Scientist: The target is a bacterial type II toxin-antitoxin mRNA interferase toxin of the RelE/StbE family, with this sequence: MTVRYSRRFRKQFQKLPVKTQLQFERRFNLFLADPRHPMLNIHALSGKYDQSLSMSVSGDVRAIFERQKDRAEILLLAIGTHSQLY

The starting minibinder is: QSKAVKKAKKEFKKQKKKHPKEYKKLKKKAEKQGKISEFMLLKILMEADSPELKEAARRYREALVAEAEAQSQ

Computed backbone of the complex, before any changes:
Amino acid sequence: MTVRYSRRFRKQFQKLPVKTQLQFERRFNLFLADPRHPMLNIHALSGKYDQSLSMSVSGDVRAIFERQKDRAEILLLAIGTHSQLY
Amino acid sequence: QSKAVKKAKKEFKKQKKKHPKEYKKLKKKAEKQGKISEFMLLKILMEADSPELKEAARRYREALVAEAEAQSQ
């Protein structure tokens, strides 16, 4: 499994509080182990983020990512609150 | 920030200054992997060859985690 981070994601992530960064690490590890876990609220997006998935991190914070067609690679696209993402 | 985080951060800065070449090397490695936040960088620094830098990074990251967990209660 290869995980990559877009420039936008990296910029957004480093501005988050450490508490949120830790929660992202925990939620993403949970996704890798059990992608159907209900706490993640994984769902497909359309429009701006067509072909991407949303994962709940903490409160209003979501992480947006793409899963490559062979599922060996994940690209993290953006992270932030609903208003920051949409 | 808690007193524990401030103490661990101070020791980490001391060891970073004592091991500047290794710190720079691992920082570049972390940036290539897209891990540019201080919190993510500390995880890479836990792989340092220098025992003092490694331990200081570990303790600082653990203090940050403990503070974040206390705030969730």

Colleague: All structures and effects on binding here come from computation, not experiment.

Scientist: What does K43R do in the binder's third helix?

Colleague: It is expected to reduce affinity. K43 only grazes the target's E25. Arginine keeps the positive charge, but the mutant has no reliable pose to explain the loss.

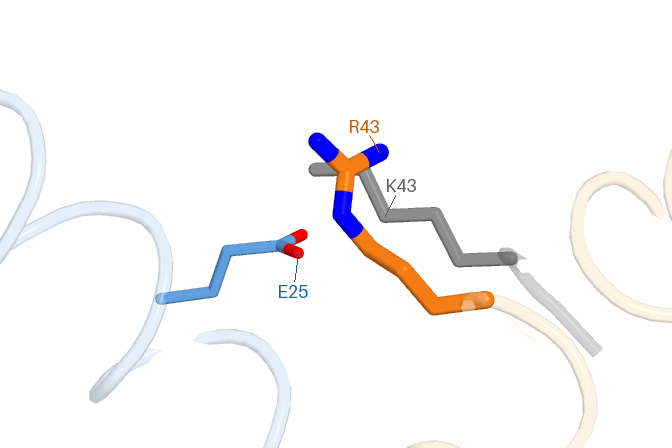
The binder's K43R near E25, with the old side chain gray, the new one orange and target residues blue. Here and below, any dashes link polar atoms that lie close in one sampled model; the text follows the consensus of the predictions, so the two can differ.

Scientist: And loop change I36Q together with M40L in helix 3?

Colleague: The pair is expected to lower affinity. I36 rests against the target's R10 and M40 against its F13, and the mutant's placement is uncertain. Polar glutamine or branched leucine might fit poorly, but I can't separate them.

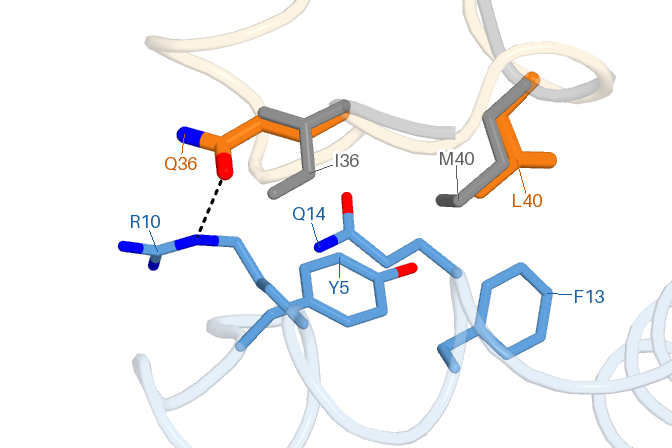
I36Q and M40L with target residues Y5, R10, F13 and Q14.

Scientist: What about F39L, also in helix 3?

Colleague: Predicted affinity falls. The F39 ring lies against the target's V18, Q21 and L22. Leucine may cover that largely hydrophobic patch less fully, though its pose is unreliable.

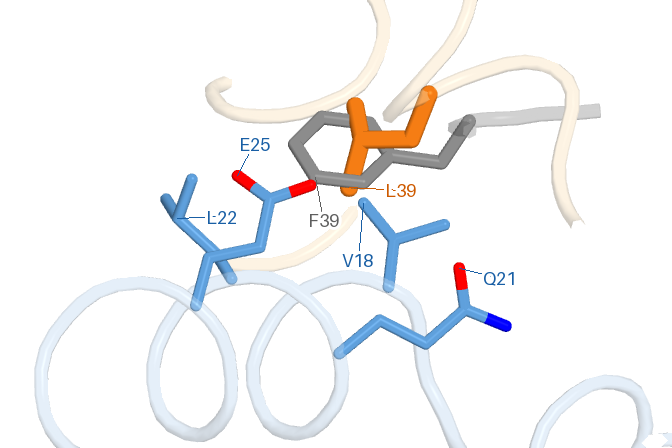
F39L with target residues V18, Q21, L22 and E25.

Scientist: How does M40H fare?

Colleague: It too is expected to reduce affinity, with no dependable pose. Flexible, nonpolar methionine plausibly fits the target's F13 better than a rigid, polar ring does.

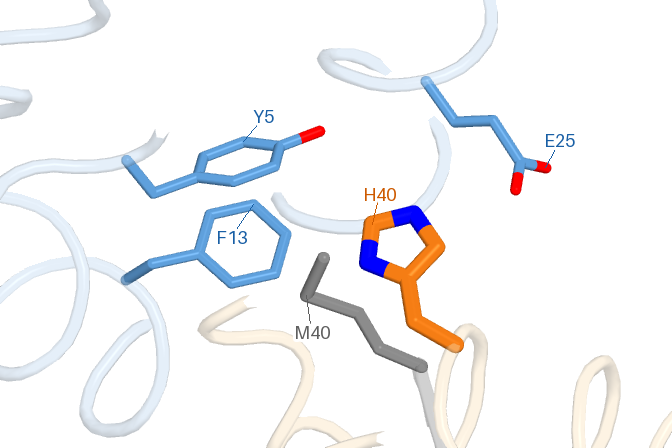
M40H, laid onto the earlier design's pose, with target residues Y5, F13 and E25.

Scientist: Suppose the loop takes Q33A and S37Y.

Colleague: Weaker binding is predicted. Q33 merely brushes the target's Y5, while S37 sits against its F13 and hydrogen-bonds to its Q21. Tyrosine could crowd that spot, but the changes come together and the mutant can't be placed with confidence.

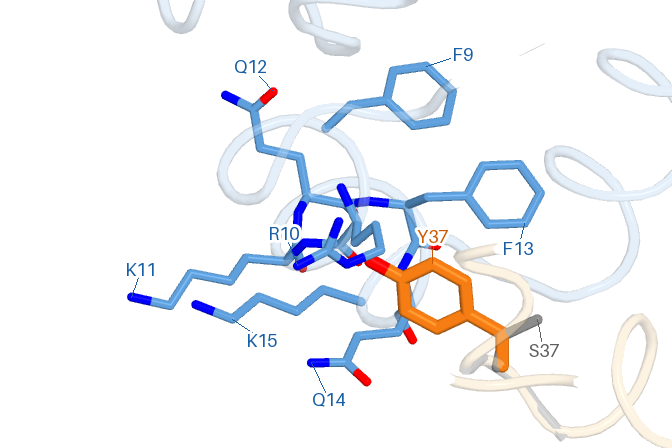
S37Y, laid onto the earlier design's pose, near target residues including R10, F13 and Q14.

Scientist: What happens with S72I, near the end of helix 4?

Colleague: It is expected to enhance affinity greatly, and this mutant becomes the working design. Serine hardly reaches the target's K19, whereas isoleucine nestles against K19 and Q23. Those side chains have polar tips but hydrocarbon stems, which the larger hydrophobic residue probably covers.

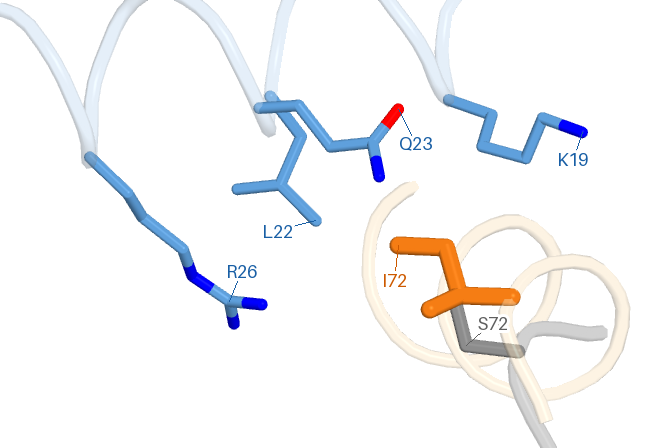
S72I with target residues K19, L22, Q23 and R26.

Scientist: And Q33A by itself?

Colleague: Expected affinity is essentially unchanged, so Q33 stays. Glutamine skims the target's V3 and Y5, and alanine still skims Y5. There seems to be little to lose here.

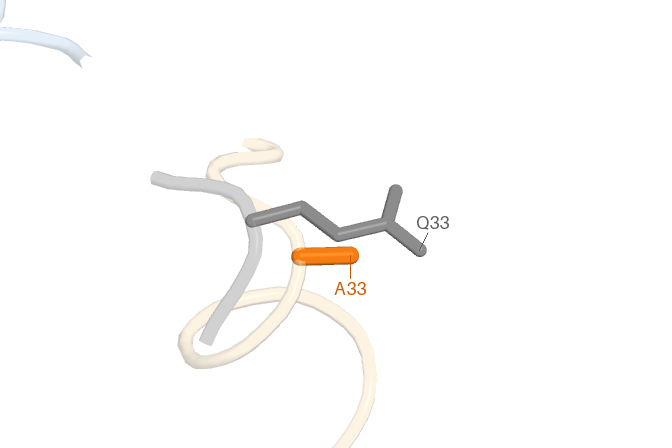
Q33A, with no target residue close enough to draw.

Scientist: What if M40I and K43R are combined?

Colleague: A large drop in affinity is expected. In the working design, M40 meets the target's F13 and K43 forms a salt bridge with its E25. The mutant has no trustworthy pose. Isoleucine branches near the backbone and arginine has a broader tip, so either could disturb the fit.

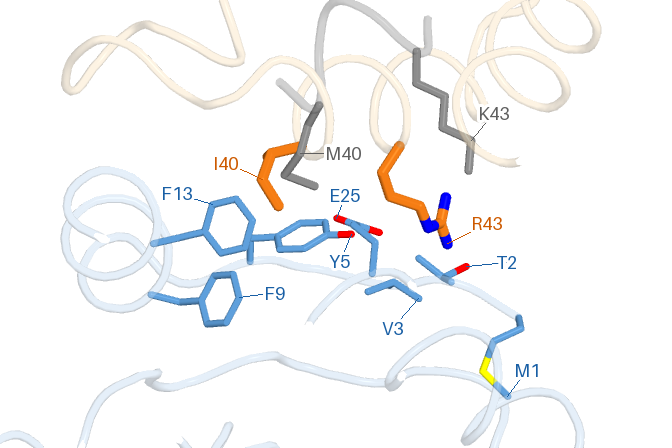
M40I and K43R with target residues including F13 and E25.

Scientist: Does Q15E in helix 1 matter?

Colleague: Predicted affinity holds about level, and the change isn't kept. Neither residue makes lasting contact with the target, so the added charge has no evident partner there. The binder's V65 loses its contact with the target's L22, at no apparent cost.

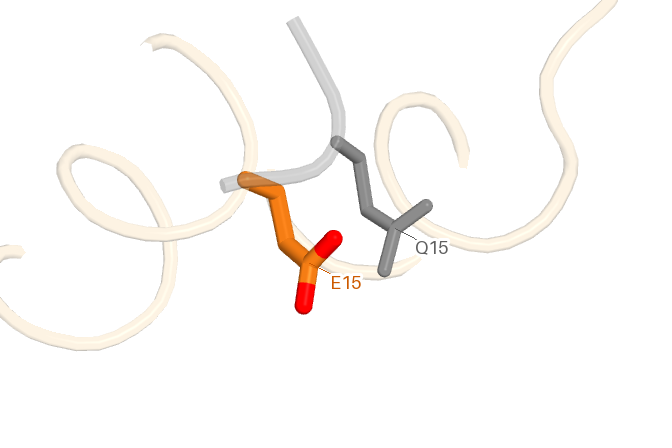
Q15E, with no target residue close enough to draw.

Scientist: Back in the loop, what about I36V?

Colleague: It is expected to leave affinity much the same, so isoleucine stays. I36 now touches the target's R10 and Q14, and valine keeps only R10. A shorter side chain with the same branching seems adequate at this stage.

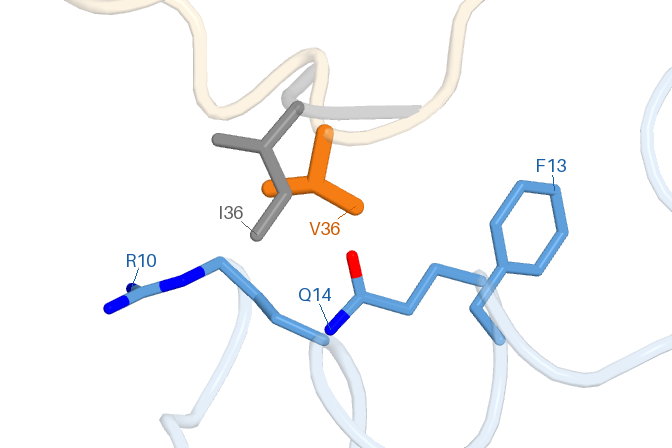
I36V with target residues R10, F13 and Q14.

Scientist: And F39W?

Colleague: That is expected to reduce affinity sharply. The phenylalanine fit against the target's V18, Q21 and L22 gives way to an uncertain pose. With smaller leucine also faring worse, I infer that this patch is particular about size and shape.

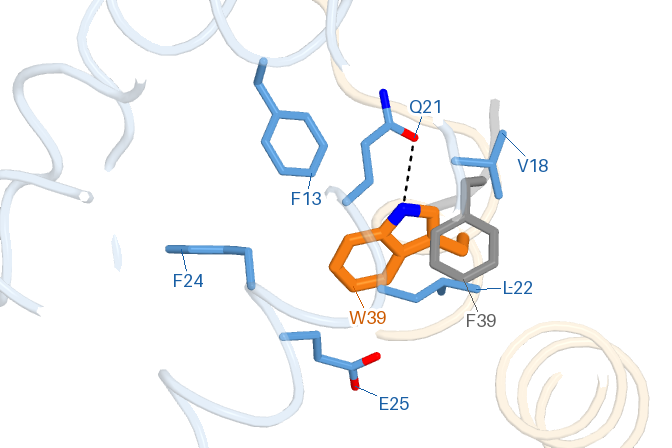
F39W with target residues including V18, Q21, L22 and E25.

Scientist: What does L41A do in the same helix?

Colleague: It is expected to enhance affinity and joins the working design. Neither side chain consistently touches the target, and the binder's V65 loses contact with the target's L22, so contacts don't explain the gain. Alanine may alter how the binder's own helices settle.

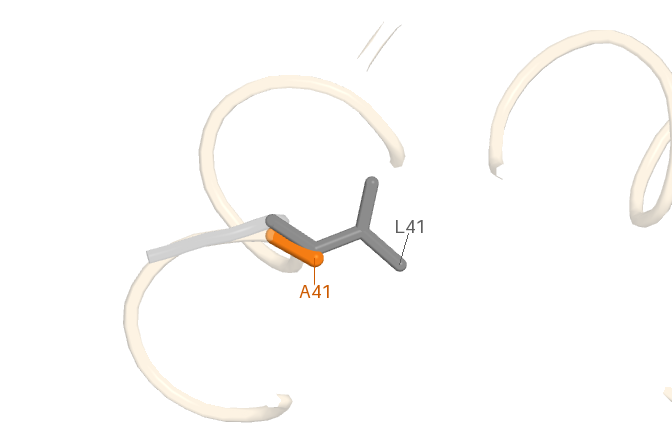
L41A, with no target residue close enough to draw.

Scientist: How about Q33A with K35G in the loop?

Colleague: Together they are expected to raise affinity, and both are carried forward. Neither position holds a contact with the target before or after, but the binder's M40 gains one with the target's E25. Glycine might let the loop bend more favorably. Q33A alone was neutral, but on an earlier design, so K35G can't take sole credit.

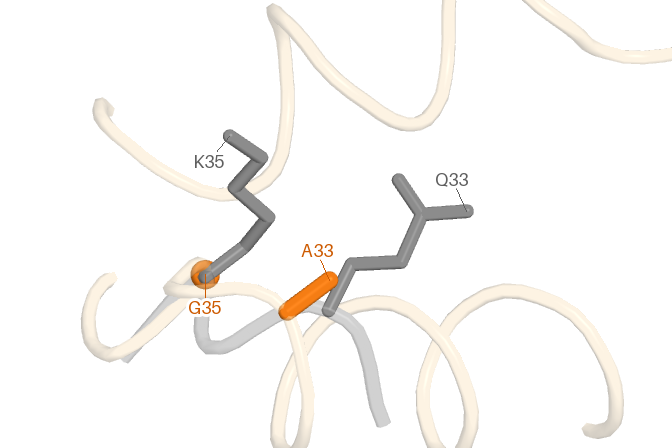
Q33A and K35G, with no target residue close enough to draw.

Scientist: And G34K, between those two?

Colleague: Much lower affinity is expected. Lysine presses against the target's Y5, which glycine only brushes, but the binder's I36 loses the target's F9. The loop may need a backbone shape that glycine adopts more easily.

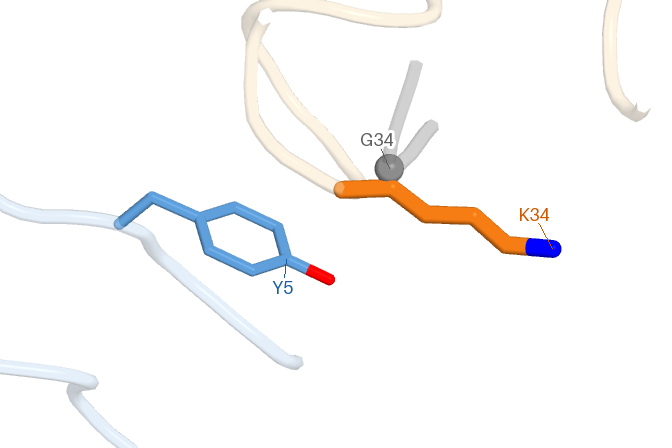
G34K with target residue Y5.

Scientist: What comes of I36W?

Colleague: It is expected to reduce affinity substantially. By now I36 lies against the target's Y5, F9, R10 and F13, with a backbone hydrogen bond to its Q14. Tryptophan retains all of these, so the contacts don't account for the loss. Its bulk may strain the fit.

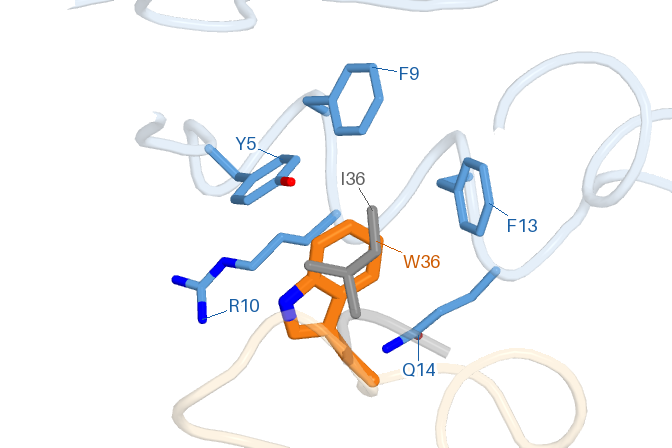
I36W with target residues Y5, F9, R10, F13 and Q14.

Scientist: And I36M paired with V65L in helix 4?

Colleague: Predicted affinity drops steeply. Methionine keeps isoleucine's packing partners but loses the backbone hydrogen bond to the target's Q14. Leucine leans on the target's L22, where valine only grazes L22 and R26. The lost bond may matter, though neither change is isolated.

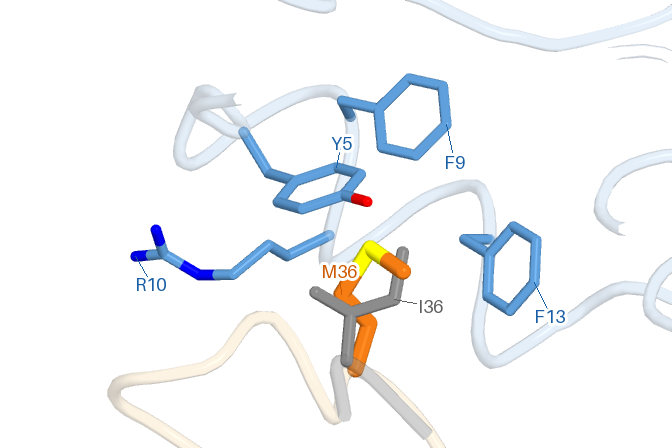
I36M with target residues Y5, F9, R10 and F13.

Scientist: What about A68G in helix 4?

Colleague: A reduction in affinity is expected. Alanine's methyl group fits against the target's V18 and K19, while glycine only just reaches K19 and L22. Removing the methyl probably leaves a gap and may loosen the helix.

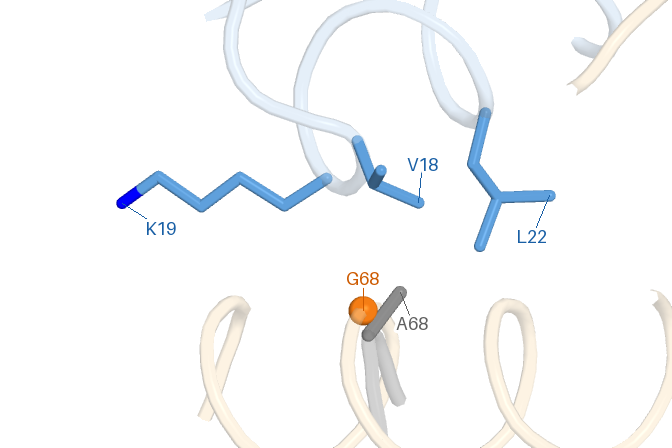
A68G with target residues V18, K19 and L22.

Scientist: Which design is best overall?

Colleague: The one carrying Q33A, K35G, L41A and S72I. Its modelled interface is confident, and it is expected to bind far more tightly than the starting design. Its sequence is: QSKAVKKAKKEFKKQKKKHPKEYKKLKKKAEKAGGISEFMALKILMEADSPELKEAARRYREALVAEAEAQIQ

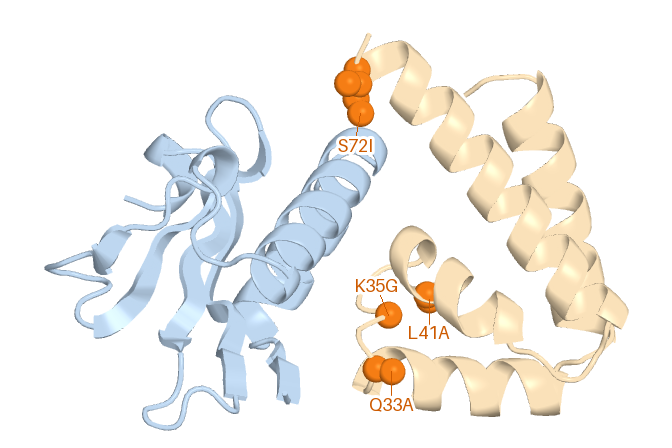
The final complex, with the target pale blue, the binder pale orange and side chains that differ from the start as orange spheres.

Scientist: So what does this target want from a binder?

Colleague: The predictions favor closely fitted nonpolar side chains along its helices. The binder's I36 covers the target's Y5, F9, R10 and F13, and M40 meets F13 and E25. F39 fits against V18, Q21 and L22, with L64 also on V18. Further along, the small A68 meets V18 and K19, and the larger I72 covers K19 and Q23.

Polar contacts complete the modelled interface. The binder's S37 hydrogen-bonds to the target's Q21, and the I36 backbone to Q14. Positive K43 and R61 pair with the target's E25, and negative E69 with its R26, although R61, L64 and E69 are never varied. Away from direct contact, the predictions favor alanine at binder position 41 and the loop combination of A33, G34 and G35.

They argue against tryptophan at 36 or 39, leucine at 39, histidine at 40, arginine at 43, lysine at 34 and glycine at 68. Extra bulk is favored at 72, where serine hardly reaches the target, but not where isoleucine or phenylalanine already fits.